# Nanobody substitutions against the sulfurtransferase TusD

The surface considered here belongs to TusD, a sulfurtransferase from Alteromonadaceae. It is assembled from helices, short stretches of strand and the loops between them, and it mixes nonpolar side chains with polar and charged ones. The binder is a nanobody, a single antibody domain with three variable loops, CDR1, CDR2 and CDR3.

Target sequence: MATFGLLVTHAPFEQQHAFTAYRFALSALALGHEIKGVFFYQAGVQNANSYQAGHSDEFNVHQAWVELSAQHGIPLNVCVTAANRRGVINAQDAKDNDRQGFNLTEPFIEVGLGDLVQLSQVSDRVIQF

Starting binder sequence: QVQLVESGGALVQPGGSLRLSCAASGFTFSDYLMRWYRQAPGKEREWVAAIFVRSGITTYEDSVKGRFTISRDDARNTVYLQMNSLKPEDTAVYYCAAVLFARLGGYLYRGENIHWGQGTQVTVSS

A model of the two together, with the target as the first chain:
């Protein structure tokens, strides 16, 4: 059994990197490994955006992360600076800036880069996607 | 001390419905990810459904989507599993499980321990 952290830096709609990260997580769990957490950074914060609509027959990577977290208790950490810069905001950020709504909710949570450091300290490997 | 008590398991006919309950005590309910699992004879325990208690967001295993509904009653610290259109393959011992899943300070916190109930038997048979 090995432990992994995932660093996701690509949006779900532009390339296959986020989907590949999800498939890696499924495969690692099926082999009896542990996923300590996922850190969404740079464009990867768009995986946390609940407002992304797709066609009804497309794979929804956002929902896939939600289901994976619910099933396995995997933390989904979103870089606060990268998220706010890209319009991915939680309820508190929306309130502080007089916005009518927000698009980042549980199980995704805004964190700082200290969480990425901690993820690397508790994982045997951190794999970037 | 976290305690989980399941109830509501019974013998039902195919196509029937059943509602399971999981009463929770000994923790701050809203800080938990609550889950239902099931284990059929000779098979490994499998995840069925989950709810993030604070947000109310729910998720389901594919084979039960549209038939099962997980919900909560915050006032009674209780999670329910409404099971409709039951099939013989739903026969299993159903377990309630709880995992701490909360933000503390600037960090997302997941408890290391999964807390389990004792299980309740559901049998779907003619």
């Amino acid at each position: 059994m090995a432990t992994f952290g995932l660093l996701v830096t690509h949006a779900p709609f532009e390339q296959q990197h986020a989907f590949t990260a999800y498939r890696f997580a499924l495969s690692a769990l099926a082999l009896g490994h542990e996923i300590k957490g996922v850190f969404f950074y740079q464009a990867g914060v768009q995986n946390a955006n609940s407002y992304q609509a797709g066609h009804s027959d497309e794979f929804n990577v956002h929902q896939a992360w939600v289901e994976l977290s619910a099933q396995h208790g995997i933390p989904l950490n979103v870089c606060v600076t990268a998220a706010n810069r890209r319009g991915v905001i939680n309820a508190q950020d929306a309130k502080d800036n007089d916005r009518q709504g927000f698009n980042l909710t549980e199980p995704f949570i805004e964190v700082g880069l200290g969480d990425l450091v901690q993820l690397s300290q508790v994982s045997d490997r951190v794999i970037q996607f | 001390q976290v305690q989980l008590v399941e109830s509501g398991g019974a013998l039902v006919q195919p196509g029937g419905s059943l509602r399971l309950s999981c009463a929770a005590s000994g923790f701050t309910f809203s800080d938990y990810l609550m889950r239902w699992y099931r284990q059929a004879p000779g098979k490994e325990r499998e995840w069925v459904a989950a709810i993030f208690v604070r947000s109310g967001i729910t998720t389901y295993e594919d084979s039960v989507k549209g038939r099962f509904t997980i919900s909560r009653d915050d006032a009674r610290n209780t999670v329910y599993l409404q099971m409709n259109s039951l099939k013989p393959e739903d026969t299993a011992v159903y377990y309630c499980a709880a995992v701490l899943f909360a933000r503390l300070g600037g960090y997302l916190y997941r408890g290391e321990n999964i807390h389990w109930g004792q299980g309740t038997q559901v049998t779907v048979s003619s």

Every structure and binding effect described here is computed, not measured. Residues are numbered sequentially along each chain, without an antibody numbering scheme. Each trial makes one substitution in the running best, which is initially the starting binder.

## Trial 1: R35->I

Binder R35 lies in CDR1. Its contacts are unknown because the starting design cannot be placed reliably on the target. When R35->I is applied, binding is predicted to weaken. This variant's placement is also uncertain, so no contact explains the cost of trading a long, charged side chain for a branched, nonpolar one. R35 stays.

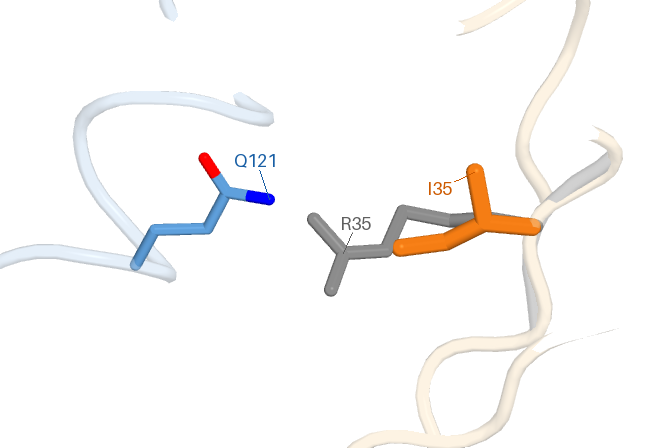
R35->I near target Q121, with the old binder laid onto the new pose, the old side chain in gray, the new one in orange and the target in blue. In every panel, a dashed line is a polar contact in that particular model; some don't hold up in repeat predictions, and the text doesn't count them.

## Trial 2: L33->I

Binder L33, also in CDR1 and without assignable contacts, becomes its isomer isoleucine. Predicted affinity is diminished versus the running best. The pose remains unresolved, though moving the branch closer to the backbone may give a less suitable shape. L33 stays.

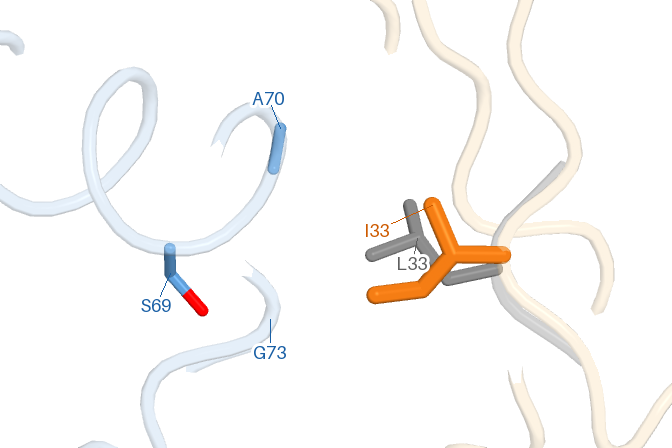
L33->I beside target S69, A70 and G73.

## Trial 3: Y107->R

Binder Y107 is a CDR3 aromatic whose partners cannot be read from the starting model. With Y107->R in place, the binder is predicted to roughly match the running best. The arginine forms a salt bridge with target D115, which may only compensate for what the ring supplies. The substitution is not kept.

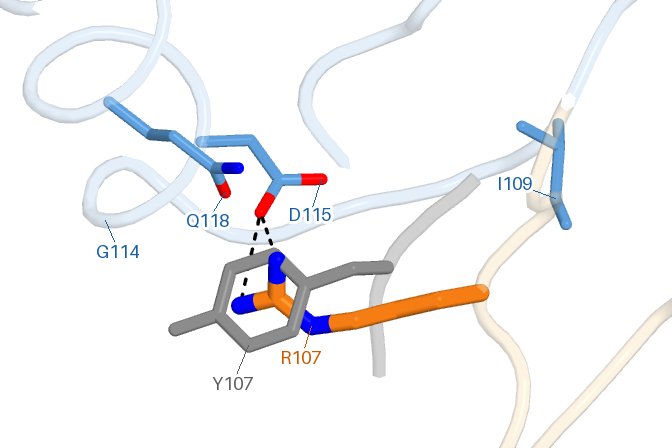
Y107->R with target I109, G114, D115 and Q118.

## Trial 4: R35->F

Binder R35, still without known partners, is replaced by an aromatic ring. Under R35->F, computed affinity goes down. No dependable pose emerges, but losses with two different nonpolar residues suggest that arginine's polarity or reach matters. The starting design remains the running best.

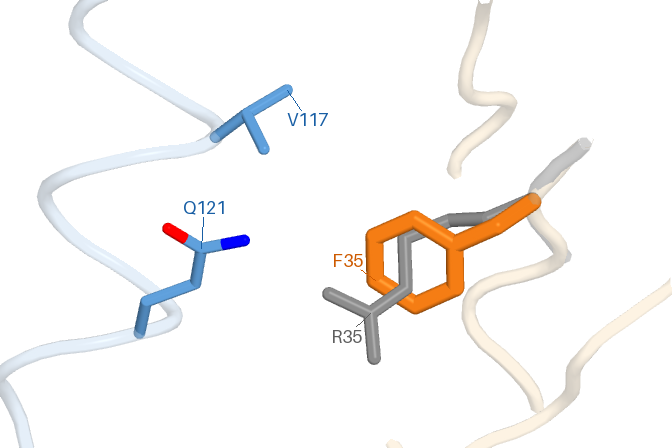
R35->F near target V117 and Q121, with the old binder laid onto the new pose.

## Trial 5: Y109->N

Binder Y109 in CDR3, whose contacts are likewise undefined, becomes a small, polar asparagine. When Y109->N is applied, binding is expected to strengthen. The binder now has an interpretable pose, yet N109 makes no lasting contact with the target. The benefit may be indirect, perhaps through the shape of the loop. This variant becomes the running best.

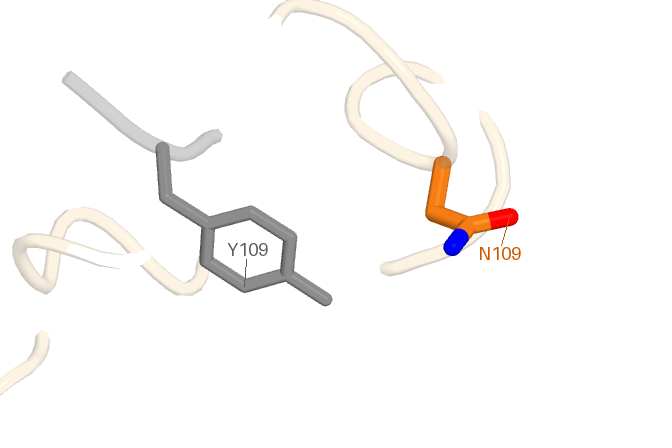
Y109->N, with the old binder laid onto the new pose and no target residue close enough to draw.

## Trial 6: F52->D

Binder F52 in CDR2 rests against target S69 and A70 in a helix and P107 in a loop. After F52->D, predicted affinity is greatly diminished versus the running best. The binder no longer has a reliable placement. Aspartate probably cannot cover this largely nonpolar patch, and burying its charge would be costly. F52 stays.

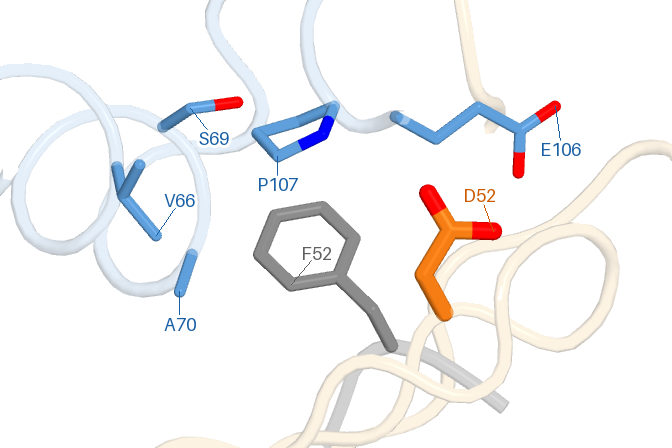
F52->D with target V66, S69, A70, E106 and P107.

## Trial 7: R35->Y

In the running best, binder R35 donates a hydrogen bond to the backbone of target Q71. With R35->Y in place, the binder is predicted to fall far short of the running best. Its pose becomes uncertain. Tyrosine can donate a hydrogen bond too, but like isoleucine and phenylalanine it lacks the flexible, positively charged arm that seems to suit this backbone site. R35 is retained.

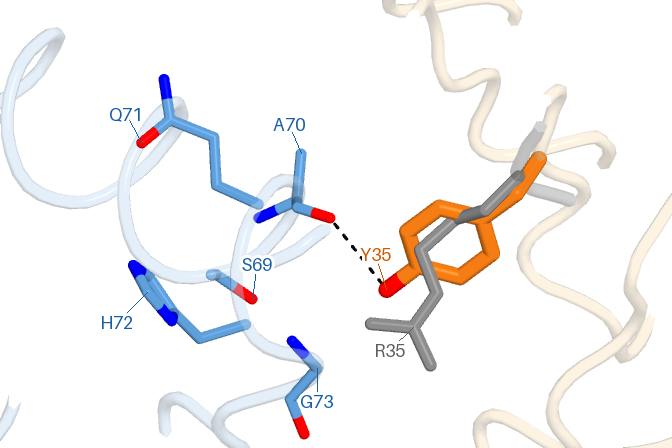
R35->Y beside target S69, A70, Q71, H72 and G73.

## Trial 8: R54->D

Binder R54 in CDR2 lies against target E106 and forms a salt bridge with it. Under R54->D, modelled affinity drops sharply. No trustworthy pose remains. Reversing the charge both removes an attraction and puts an acid near an acid, and that repulsion may be much of the penalty. R54 stays.

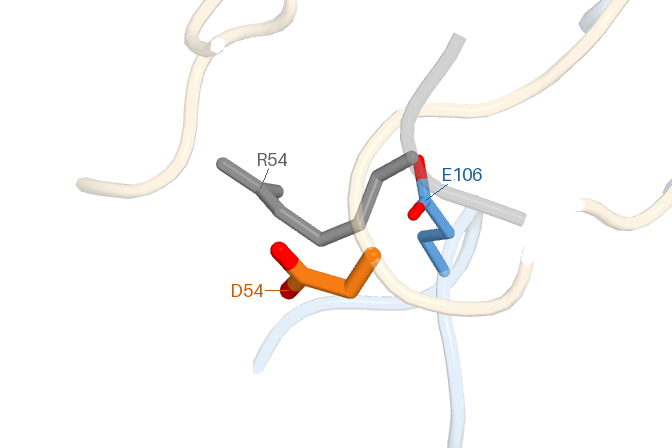
R54->D beside target E106.

## Trial 9: V99->L

Binder V99, near the beginning of CDR3, has no persistent target contact. When V99->L is applied, binding is predicted to strengthen. The longer leucine reaches target G73, where the lack of a side chain probably lets it settle against the backbone. Meanwhile binder R54 loses both its packing and its salt bridge with target E106, which suggests that this pairing is dispensable. L99 is carried forward.

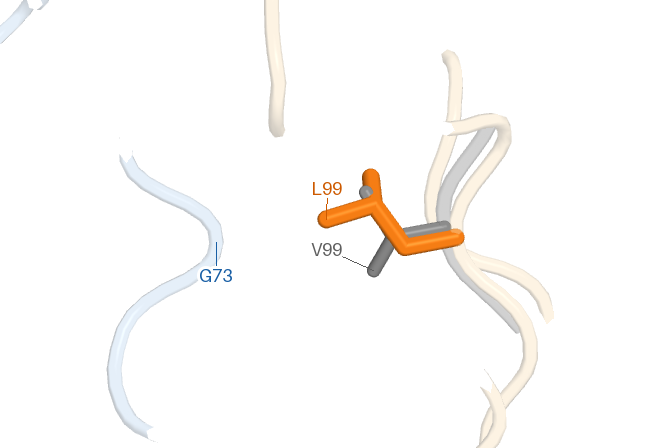
V99->L beside target G73.

## Trial 10: R110->L

Binder R110 in CDR3 has no regular partner on the target. With leucine in its place, computed affinity is diminished versus the running best. Leucine finds no partner either, although binder F101 gains contact with target I109. These contacts do not explain the loss. R110 stays.

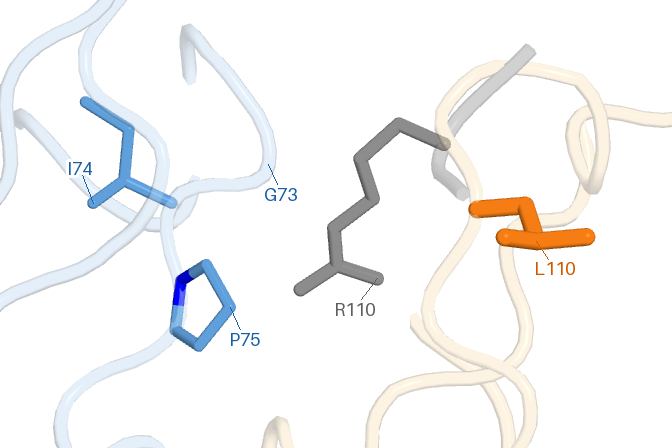
R110->L with target G73, I74 and P75.

## Trial 11: L33->A

Binder L33 now sits against target A70. With L33->A in place, the binder is predicted to underperform the running best by a wide margin. It cannot be positioned with confidence. Alanine is probably too short to fill the space, and the earlier isoleucine result suggests that shape matters as well as size. L33 is retained.

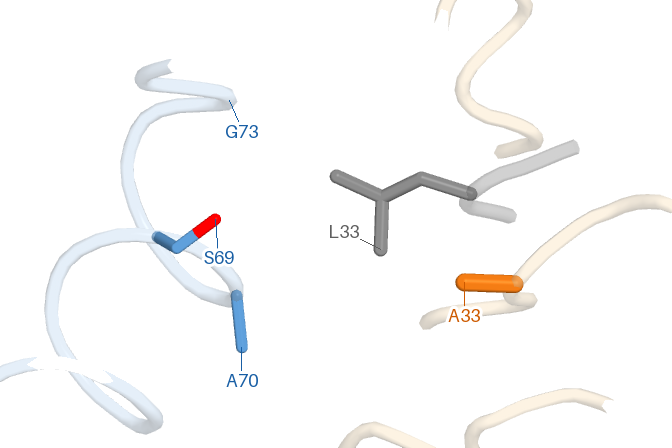
L33->A beside target S69, A70 and G73.

## Trial 12: F52->K

The ring of binder F52 now covers target S69, A70, E106 and P107. Under F52->K, predicted affinity falls steeply. The pose is no longer well defined, even though lysine could in principle pair with target E106. Since both charges fare badly here, the patch probably prefers a broad, nonpolar face. F52 stays.

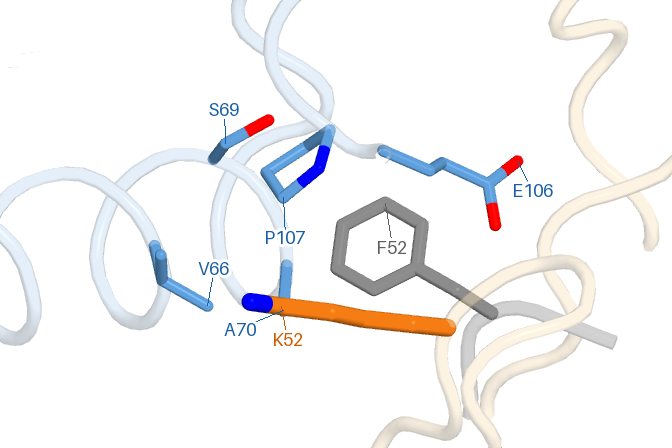
F52->K with target V66, S69, A70, E106 and P107, the variant laid onto the earlier design's pose.

## Trial 13: R103->Y

Binder R103 in CDR3 leans on target I109, a strand residue. When R103->Y is applied, binding is expected to remain about the same. Tyrosine touches the same isoleucine, suggesting that either a ring or arginine's hydrocarbon stem can provide this contact. The running best keeps R103.

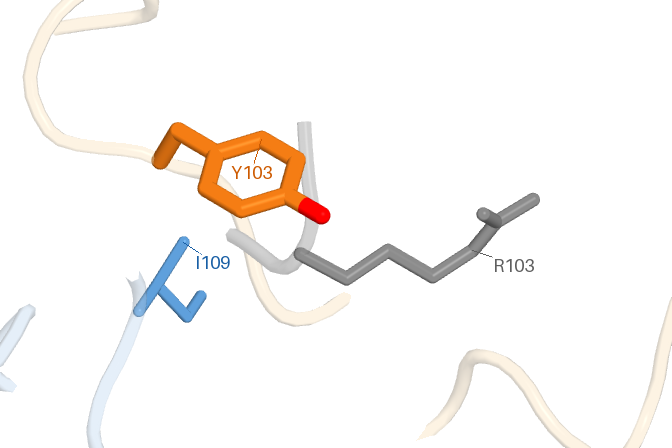
R103->Y beside target I109, with the old binder laid onto the new pose.

## Trial 14: I114->E

Binder I114, late in CDR3, makes no sustained contact with the target. After I114->E, predicted affinity is improved over the running best. The glutamate has no steady partner either, but binder F101 gains packing against target I109, and binder R110 gains a hydrogen bond to the backbone of target H72. The new charge may favor a loop arrangement that presents these residues better. E114 is carried forward.

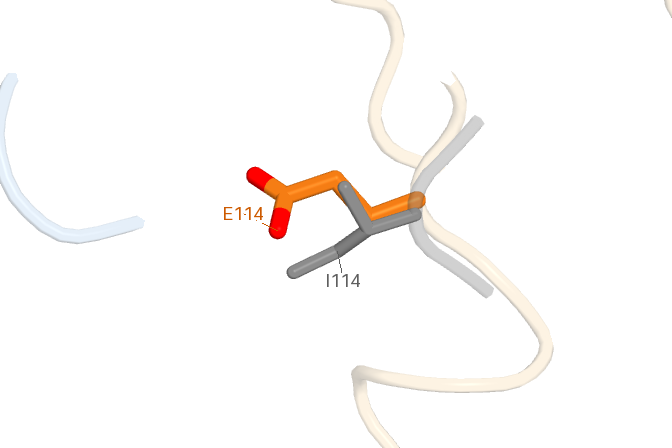
I114->E, with no target residue close enough to draw.

## Trial 15: G106->R

Binder G106 in CDR3 has no consistent target contact. With G106->R in place, the binder is predicted to perform about as well as the running best. The arginine only grazes target Q118, so its added bulk seems to be tolerated while contributing little. G106 stays.

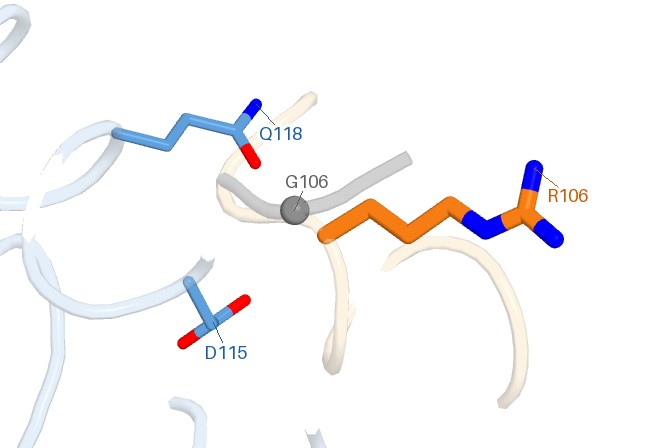
G106->R near target D115 and Q118.

## Trial 16: F101->P

Binder F101 in CDR3 nestles among target I74, P75, P107 and I109. Under F101->P, computed affinity goes down. Proline holds none of these contacts, although binder A102 now touches target P75. The likely cost is leaving a hydrophobic patch uncovered, and proline may also constrain the loop. F101 stays.

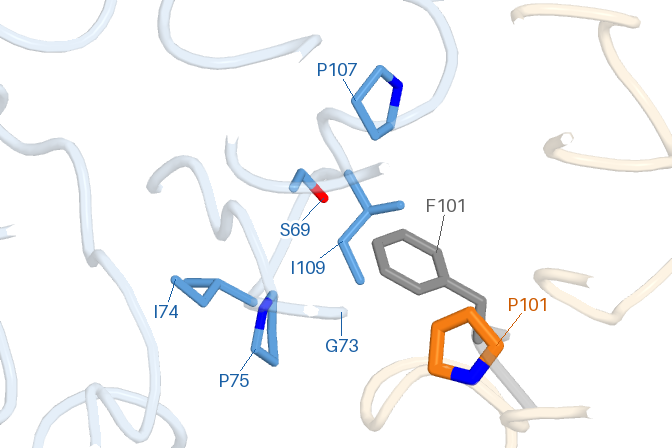
F101->P with target S69, G73, I74, P75, P107 and I109.

## The design with Y109->N, V99->L and I114->E

The overall best is the variant from trial 14. It is predicted to bind far better than the start, and its modelled interface carries moderate confidence.

Final binder sequence: QVQLVESGGALVQPGGSLRLSCAASGFTFSDYLMRWYRQAPGKEREWVAAIFVRSGITTYEDSVKGRFTISRDDARNTVYLQMNSLKPEDTAVYYCAALLFARLGGYLNRGENEHWGQGTQVTVSS

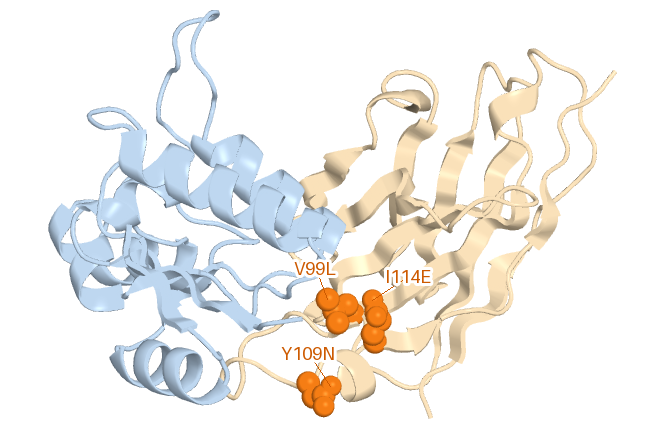
The whole final complex, with the target in pale blue, the binder in pale orange and the side chains from V99->L, Y109->N and I114->E as orange spheres.

## What this target wants from a binder

The predictions favor close nonpolar packing around target A70, with leucine at binder position 33 and phenylalanine at 52, alongside arginine at 35 to reach the backbone of target Q71. Binder W47, A50 and T59 also touch this helix, and binder S55 hydrogen-bonds to target E106, though no trial tests these positions.

In CDR3, they favor leucine at 99 against target G73 and phenylalanine at 101 on the neighboring hydrophobic patch. Binder Y107 spreads across target residues including P75, D115 and L119 and hydrogen-bonds to target N77, although arginine does about as well there in the starting design. Arginine is preferred over leucine at binder position 110. Polar N109 and E114 seem to help the binder indirectly, while its positions 103 and 106 tolerate the alternatives tried.

On the binder, the predictions argue against a charge at 52, an acid at 54, a shorter or differently branched side chain at 33, nonpolar or aromatic replacements at 35, and proline at 101.